# An Antibody on an S-Layer Homology Domain: A Study in Swaps

The surface covered here is a patch of helix faces and neighboring loops on an S-layer homology domain-containing protein from an uncultured Oscillibacter species. The binder is an antibody Fv, one heavy and one light variable domain. Structures and effects alike are computed, the effects from interface scores; nothing here is measured.

Target sequence: MNTGCTRAMTVEYLWKAAESPAPAGKASFTDAPADADYARAVAWAVEQKITSGTGDGKFSPAATCTHGKSLPSCVVL

Starting antibody: VH: EVQLVESGGGLVQPGGSLRLSCAASGLTVSSFEMRWVRQAPGKGLEWVSLISDSGKTSYADSVKGRFIISRHNSKNILYLQMNSLRAEDTAVYFCARAGYIEDPPVWGQGTAVTVSA VL: DIQLTQSPSFLSASVGDRVTITCRASQGNSSIVAWYQQKPGRAPKLLIYATIMLQSGVPSRFSGSGSGTVFTLTISSLQPEDFATYYCQQEGPNSLTFGQGTKLEIK

In silico complex, binder last:
């Protein structure tokens, strides 16, 4: 049962809305591999202070994002 | 329940000093970027200072060298030491925590500072 | 430092109107903005973060858009409780910047 966007989908949406800026570095979350489709969006989001992760060195990319529930659509690009 | 409560505002003469406190509950001050924002009567919002989760501090040019942001981690309090106060420092001072997609920003209700001879 | 310029500084509109407030940054590289509503005697209330994200509990008539150096806040159908001053805010690497504000009055 789908109840909202995942955290990965949310940061990718925001990253693409910002015209996909190249991040300066990489994020160091243990559960967000550097080769994931969303990895650059996550790195950018950390640099922009959009996210600080979910604790214990994790980003939780598949978790449902509870903040921003009114996102107009969860678009997979 | 997450709250920020400012205190320490009051009336002070030009050249004087005042220390503002921001007591936090439901969040750990040292885990987040914390901010002071002020608003002069009838004017807009003006950023004053921030302290990052790592303890790095930054200041608006208008207060640099006169104001010191700090925190007491075990008491869970953010401070703003204001020295060499001027009439233009008269404002309501808000304490705020930065916002993230996992946590919305938090603002206090403000504490008023009046600098007047 | 980034300067944020809002337009208009004053806006008068009727209930039911569509209202647009613009925020322009002096520098736009990889920028996002937040939008705040403030009523007299109160702390600012977050409406929109990360340019486009509606804060929980904020009515869906509020929306944000923009990229580069130009950002907008839109109220699709103005309600009586929407009269307030609106601020855009941008994160810097070690700073914050607020726009000068837009006072919205209901006719």
């Amino acid at each position: 049962m789908n109840t909202g966007c995942t955290r990965a989908m949310t940061v990718e949406y925001l990253w693409k809305a910002a015209e996909s800026p190249a991040p300066a570095g990489k994020a160091s979350f243990t559960d967000a591999p550097a080769d994931a489709d969303y990895a650059r969006a996550v790195a950018w989001a950390v640099e922009q202070k959009i996210t600080s992760g979910t604790g214990d060195g994790k980003f939780s990319p598949a978790a449902t994002c509870t903040h921003g529930k009114s996102l107009p659509s969860c678009v997979v690009l | 329940e997450v709250q920020l409560v400012e205190s320490g505002g009051g009336l002070v003469q030009p050249g004087g000093s005042l220390r503002l406190s921001c007591a936090a509950s439901g969040l750990t001050v040292s885990s987040f970027e914390m901010r002071w924002v002020r608003q002069a009567p009838g004017k807009g919002l003006e950023w004053v200072s921030l302290i990052s989760d790592s303890g790095k501090t930054s200041y608006a040019d208008s207060v640099k060298g006169r104001f010191i942001i700090s925190r007491h981690n075990s008491k869970n309090i953010l401070y703003l030491q204001m020295n060499s106060l001027r009439a233009e420092d008269t404002a309501v001072y808000f304490c705020a925590r930065a916002g993230y997609i996992e946590d919305p920003p938090v603002w206090g209700q403000g504490t008023a500072v009046t600098v007047s001879a | 430092d980034i300067q944020l310029t809002q337009s208009p500084s004053f806006l008068s509109a009727s209930v039911g109107d569509r209202v647009t407030i613009t925020c322009r940054a002096s520098q736009g590289n990889s920028s996002i903005v937040a939008w705040y509503q403030q009523k007299p005697g109160r702390a600012p209330k977050l409406l929109i973060y990360a340019t486009i994200m509606l804060q929980s509990g904020v009515p869906s008539r509020f929306s944000g858009s923009g990229s580069g150096t130009v950002f907008t806040l839109t109220i699709s159908s103005l309600q009586p409780e929407d009269f307030a001053t609106y601020y855009c805010q941008q994160e810097g690497p070690n700073s914050l910047t607020f726009g000068q504000g837009t006072k919205l009055e209901i006719k």

Numbering runs sequentially along each chain. On the target, helix residues such as Y13, L14 and W44 offer nonpolar and aromatic surface, while the loop from K49 to T54 offers a positive charge, polar groups and exposed backbone. R7 adds a second positive charge. In the starting model, heavy Y100, I101 and E102 lie along the loop, heavy E33 pairs with target K49, and light I52 and M53 rest on the helices. Each mutant below is compared with the best design so far.

## 1. Heavy chain, position 101

The first swap is I to G at position 101 of the heavy chain, in CDR-H3. The mutant is predicted to bind far worse, so I101 stays. I101 packs against target I50 and T51 and pairs backbone to backbone with I50. With G101 the model finds no reliable placement, so its contacts cannot be compared. A likely reason is that glycine has no side chain to fill the nonpolar space.

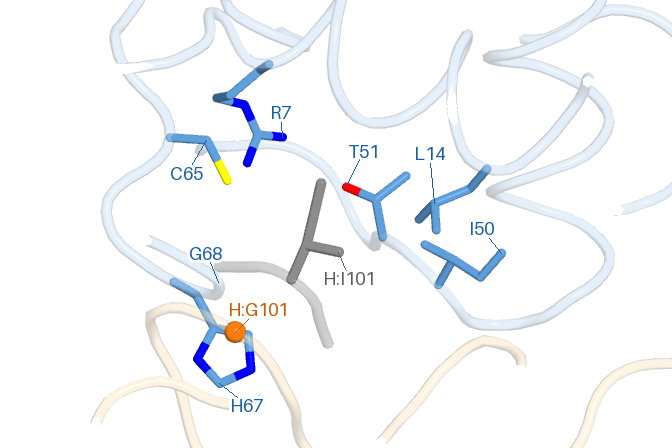
Heavy I101G near target I50, T51 and H67, laid onto the earlier pose, with the old side chain gray, the new one orange and the target's residues blue. In every panel, a dashed line is a polar contact in that particular model; the description keeps to bonds found in a majority of the models.

## 2. Heavy chain, position 100

The next mutant carries Y to R at position 100 of the heavy chain. Predicted binding is stronger, and R100 is carried forward. Y100 packs along target K49, I50, T51 and S52. R100 packs only on I50 and S52 but adds a hydrogen bond to S52. Perhaps its polar, charged end suits this loop better than an aromatic ring does.

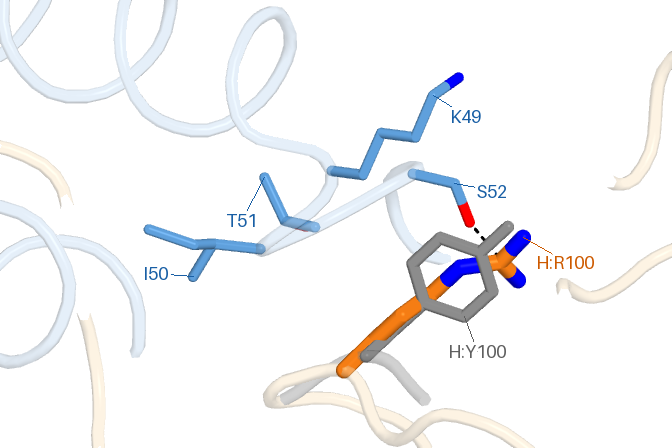
Heavy Y100R beside target K49, I50, T51 and S52.

## 3. Heavy chain, position 102

Here the swap is E to D at position 102 of the heavy chain. It is predicted to impair binding severely, and E102 is kept. E102 forms a salt bridge with target R7, hydrogen-bonds to T51 and reaches the backbone of S52 and G53. D102 keeps the salt bridge and finds T66 and H67, but loses the contacts with T51, S52 and G53. The charge is unchanged, so the shorter side chain is the probable culprit.

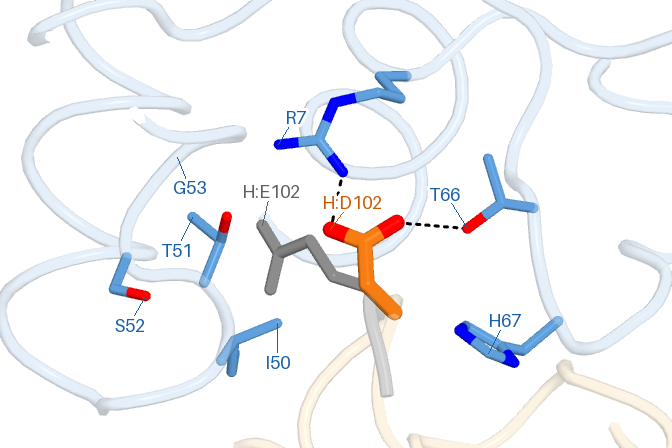
Heavy E102D among target R7, T51, S52, G53, T66 and H67.

## 4. Light chain, position 49

This mutant changes Y to K at position 49 of the light chain, a framework residue. The predicted effect is strongly negative, and Y49 remains. Y49 only grazes target H67 and G68; light K49 only grazes I50. Elsewhere, heavy R100 loses its packing on I50 and S52, and heavy E102 its hydrogen bond to T51. A charged side chain probably gains little beside nonpolar I50.

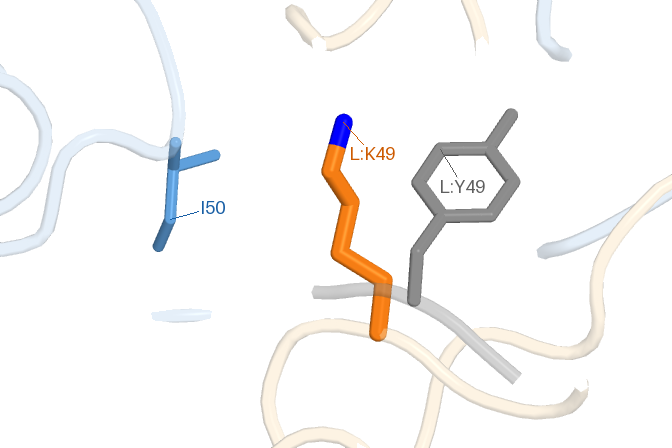
Light Y49K near target I50, with the old binder laid onto the new pose.

## 5. Light chain, position 49 again

The same position now takes Y to F. The mutant is expected to be a stronger binder, and F49 joins the best design so far. Where Y49 made only glancing contact, F49 packs on target I50, and light A50 now does too. Heavy R100 gains packing on K49 but gives up S52. Phenylalanine lacks tyrosine's hydroxyl, which plausibly suits a nonpolar neighbor.

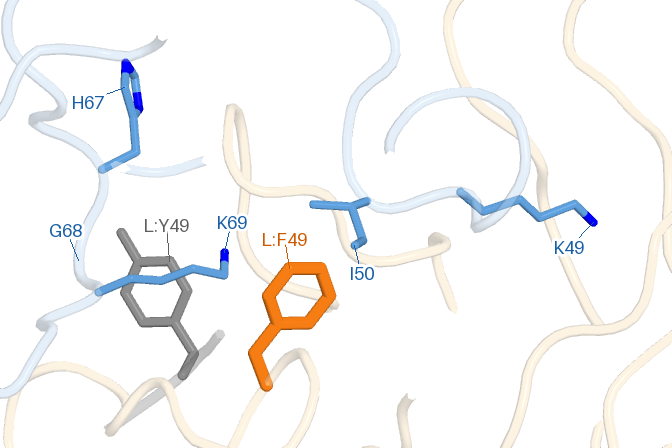
Light Y49F near target K49, I50, H67, G68 and K69.

## 6. Heavy 33 and 103, light 31 and 92

Four swaps arrive together: heavy E to V at position 33 and D to S at position 103, with light S to T at position 31 and G to P at position 92. Predicted binding is much weaker, and none is kept. E33 had a salt bridge with target K49; V33 touches nothing steadily. G92 loses its backbone hydrogen bond to K49 on becoming proline. Positions 31 and 103 make only slight contacts beforehand. The whole pose shifts, so blame cannot be divided, though valine clearly cannot replace glutamate's charge.

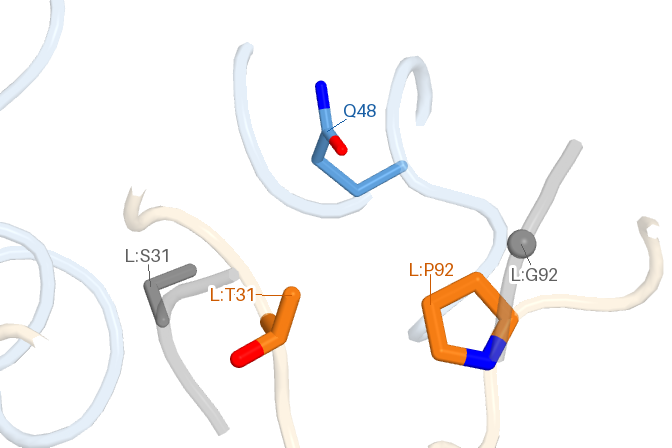
Light S31T and G92P near target Q48, with the old binder laid onto the new pose.

## 7. Heavy chain, position 99

Now G becomes H at position 99 of the heavy chain. Predicted binding is essentially unchanged, and the best design so far keeps G99. Both residues merely brush target K49, so a larger side chain here appears to have little to act on.

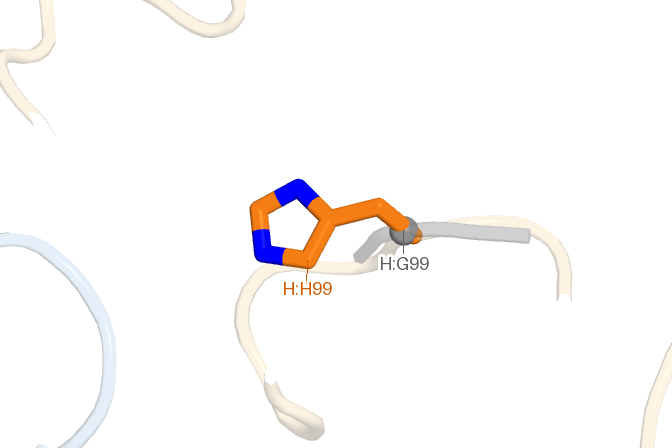
Heavy G99H, with no target residue close enough to be drawn.

## 8. Heavy 33, light 52, 54 and 92

This mutant combines heavy E to R at position 33 with light I to E at position 52, L to M at position 54 and G to W at position 92. It is predicted to bind far worse and is set aside. R33 replaces a salt bridge with target K49 by packing alone. E52 hydrogen-bonds to Y13 but gives up L14, M54 loses its backbone hydrogen bonds to S70, and W92 loses the one to K49. Placing like charges together at position 33 is an obvious suspect, but the swaps are not separated.

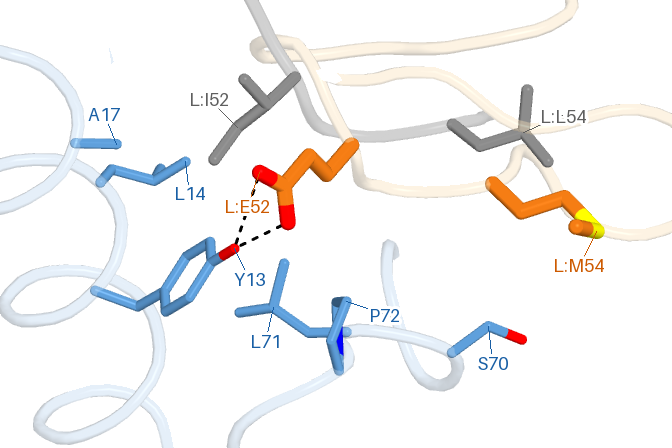
Light I52E and L54M near target Y13, L14, S70 and P72.

## 9. Heavy 99 and 102, light 54 and 55

The swaps are heavy G to F at position 99 and E to Q at position 102, with light L to H at position 54 and Q to N at position 55. The mutant is expected to be a weaker binder, and all four are dropped. Q102 still packs on and hydrogen-bonds to target R7, but the salt bridge goes, as do the contacts with T51, S52 and G53. H54 keeps a backbone hydrogen bond to S70, while positions 99 and 55 touch the target only lightly. Losing the negative charge at 102 may matter most, though this combination cannot prove it.

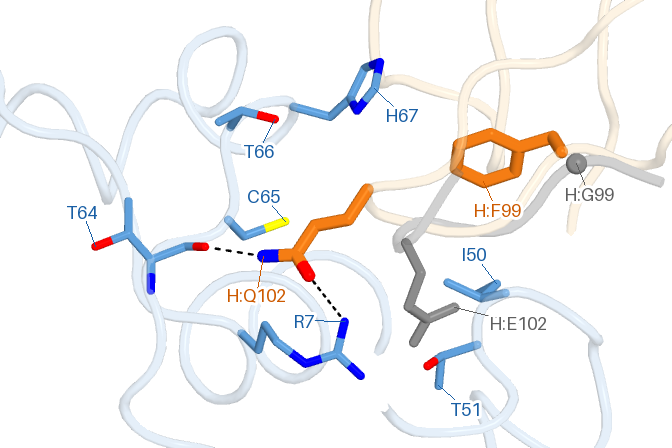
Heavy G99F and E102Q near target R7, T51, T66 and H67.

## 10. Heavy 101 and 104, light 52 and 54

Heavy I to T at position 101 and P to S at position 104 join light I to G at position 52 and L to F at position 54. A large loss of binding is predicted, and the best design so far stands. T101 keeps its backbone pairing with target I50 and adds a hydrogen bond to R7. G52, however, abandons the packing on Y13 and L14. F54 retains a backbone pairing with S70 and packs on P72; S104 makes only light contact, as P104 did. The missing side chain at 52 is a plausible contributor, not an isolated cause.

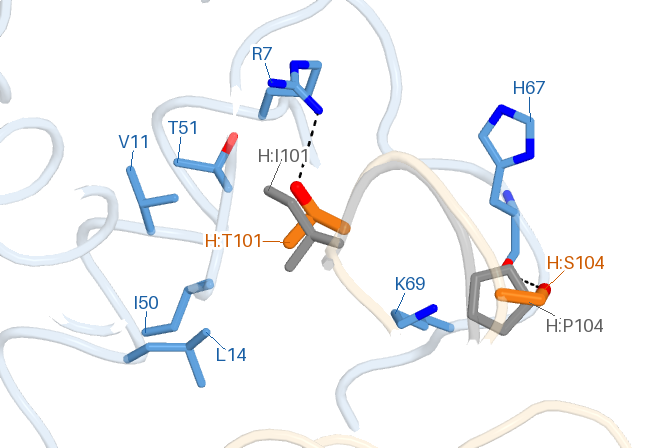
Heavy I101T and P104S near target R7, I50, T51, H67 and K69.

## 11. Heavy 100, light 32, 49 and 53

Heavy R returns to Y at position 100, and light F to Y at position 49, alongside light I to L at position 32 and M to L at position 53. The predicted effect is strongly negative, so the mutant is rejected. Y100 packs along the loop without R100's hydrogen bonds to target K49 and S52. Y49 trades packing on I50 for contacts with H67. L32 keeps W44 and I50, while L53 loses T10. The two reversions undo swaps that helped singly in the model, which may explain much of the loss.

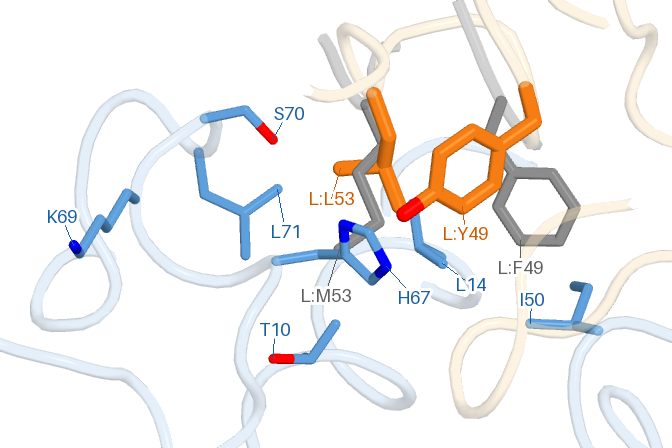
Light M53L and F49Y near target T10, L14, I50, H67 and L71.

## 12. Light chain, position 53

A single swap takes M to I at position 53 of the light chain. The mutant is predicted to bind worse, and M53 stays. M53 packs on target T10, L14 and L71; I53 packs only on H67. Light A50 also loses I50. The shorter, branched side chain probably covers less of the nonpolar helix surface.

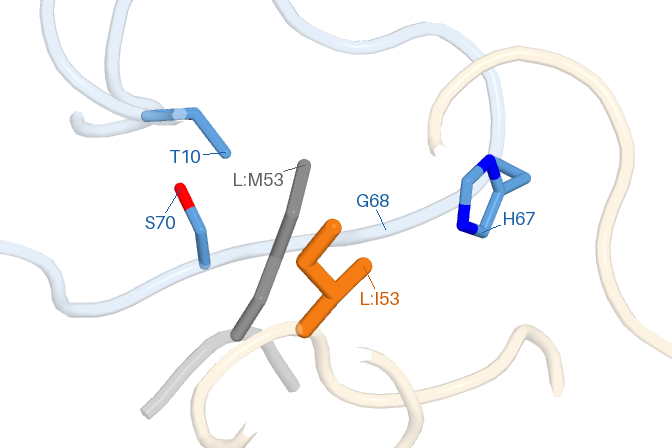
Light M53I near target T10, H67, G68 and S70, with the old binder laid onto the new pose.

## 13. Heavy 101, light 32, 52 and 53

Four swaps between nonpolar residues come together: heavy I to L at position 101, and light I to V at position 32, I to L at position 52 and M to L at position 53. This combination is predicted to improve binding, and all four are carried forward. L101 keeps the backbone pairing with target I50 and shifts its packing to C65 and H67. V32 and L52 hold the same contacts as before, and L53 packs on T10, L14 and H67. Keeping every side chain nonpolar seems to suit the site, but which swap helps is unknown.

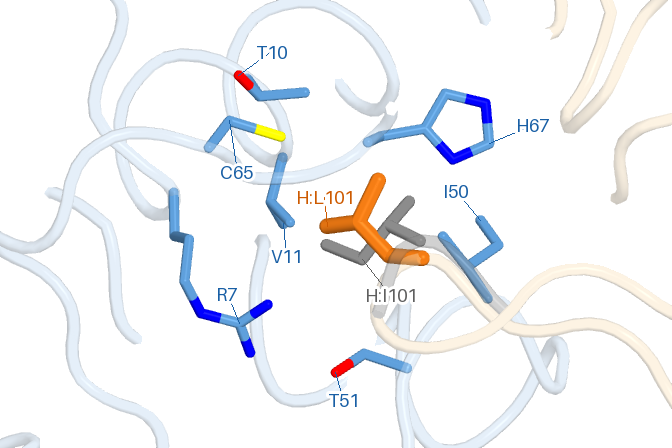
Heavy I101L near target R7, I50, T51, C65 and H67.

## 14. Heavy chain, position 102 once more

In this mutant, heavy E becomes I at position 102. Predicted binding is far weaker, so E102 remains. The salt bridge with target R7 and the hydrogen bonds to T51, S52 and G53 all vanish, leaving packing on T54. A nonpolar side chain cannot answer R7's charge.

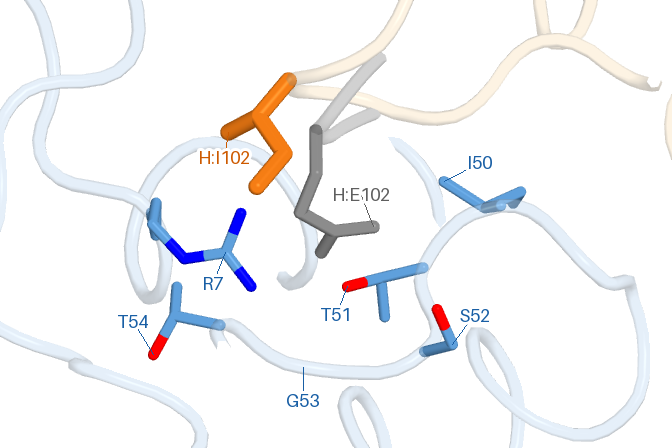
Heavy E102I near target R7, T51, S52, G53 and T54.

## 15. Light chain, position 54

The swap is L to K at position 54 of the light chain. No meaningful change in binding is predicted, and L54 is retained. L54 lies only lightly against target H67 and S70; K54 makes a backbone hydrogen bond to S70. That bond does not depend on side-chain chemistry, which may be why little changes.

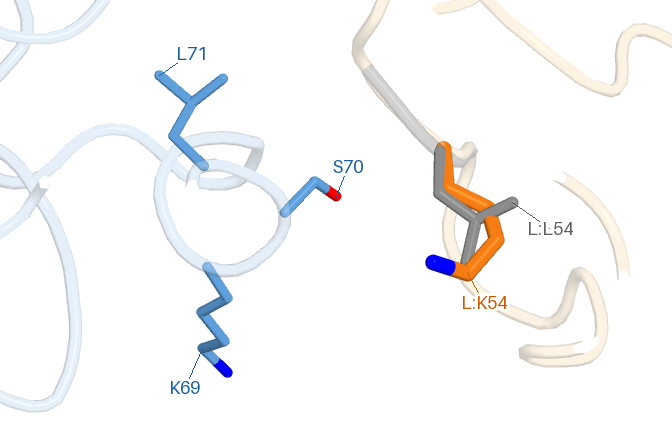
Light L54K near target K69, S70 and L71.

## 16. Heavy chain, E to L at position 102

Position 102 of the heavy chain now takes L in place of E. The mutant is expected to be a weaker binder, and E102 holds its place. L102 still packs on target R7 but forms neither the salt bridge nor the hydrogen bonds to the loop. Its loss is smaller than isoleucine's, a difference the contacts do not fully explain.

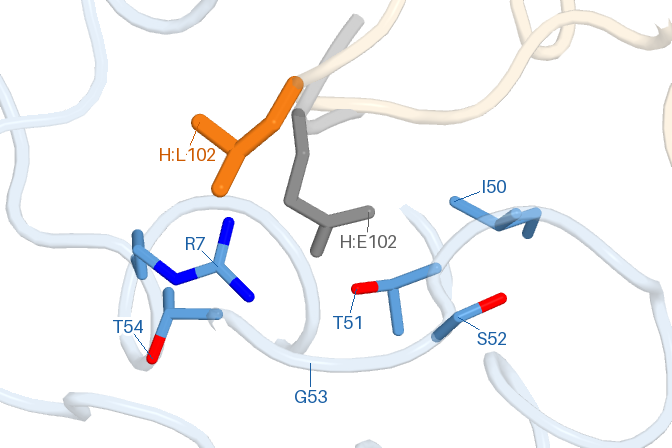
Heavy E102L near target R7, T51, S52, G53 and T54.

## The final design and its lessons

The overall best is the mutant from the thirteenth trial, with R100 and L101 in the heavy chain and V32, F49, L52 and L53 in the light. It is predicted to bind far better than the starting antibody.

Final antibody: VH: EVQLVESGGGLVQPGGSLRLSCAASGLTVSSFEMRWVRQAPGKGLEWVSLISDSGKTSYADSVKGRFIISRHNSKNILYLQMNSLRAEDTAVYFCARAGRLEDPPVWGQGTAVTVSA VL: DIQLTQSPSFLSASVGDRVTITCRASQGNSSVVAWYQQKPGRAPKLLIFATLLLQSGVPSRFSGSGSGTVFTLTISSLQPEDFATYYCQQEGPNSLTFGQGTKLEIK

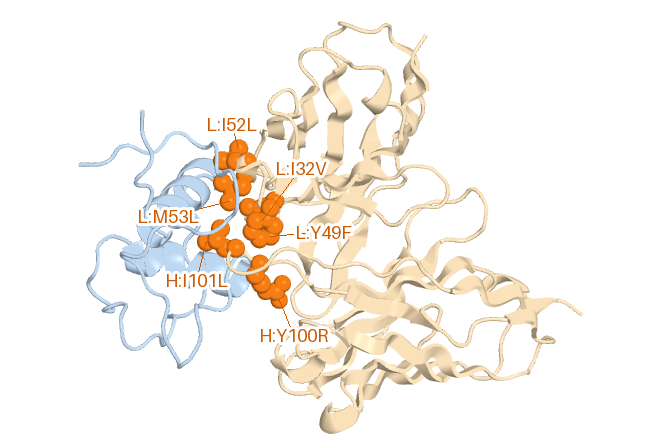
The whole final complex, target pale blue and binder pale orange, with side chains that differ from the start as orange spheres.

For this target, the predictions favor a negative, full-length side chain at heavy 102: E meets R7 and the loop together, and D, I and L each fall short alone, as does Q in combination. Heavy 100 favors R over Y. Heavy 101 wants a nonpolar side chain; G fails alone, T fails in company, and L succeeds in company. Heavy 33 is best left as E opposite K49, since V and R appear only in losing combinations.

On the light chain, position 49 favors F, with Y weaker and K much weaker. Position 52 seems to want a nonpolar side chain against Y13 and L14, though E and G were never tested alone. At 53, M beats I, while L appears in both a winning and a losing combination. G92 is worth keeping for its backbone bond to K49, again with only combined evidence. Heavy 99 and light 54 tolerate H and K respectively, so they offer little leverage. Above all, avoid removing the charge that faces R7 or placing a charge beside I50 at light 49.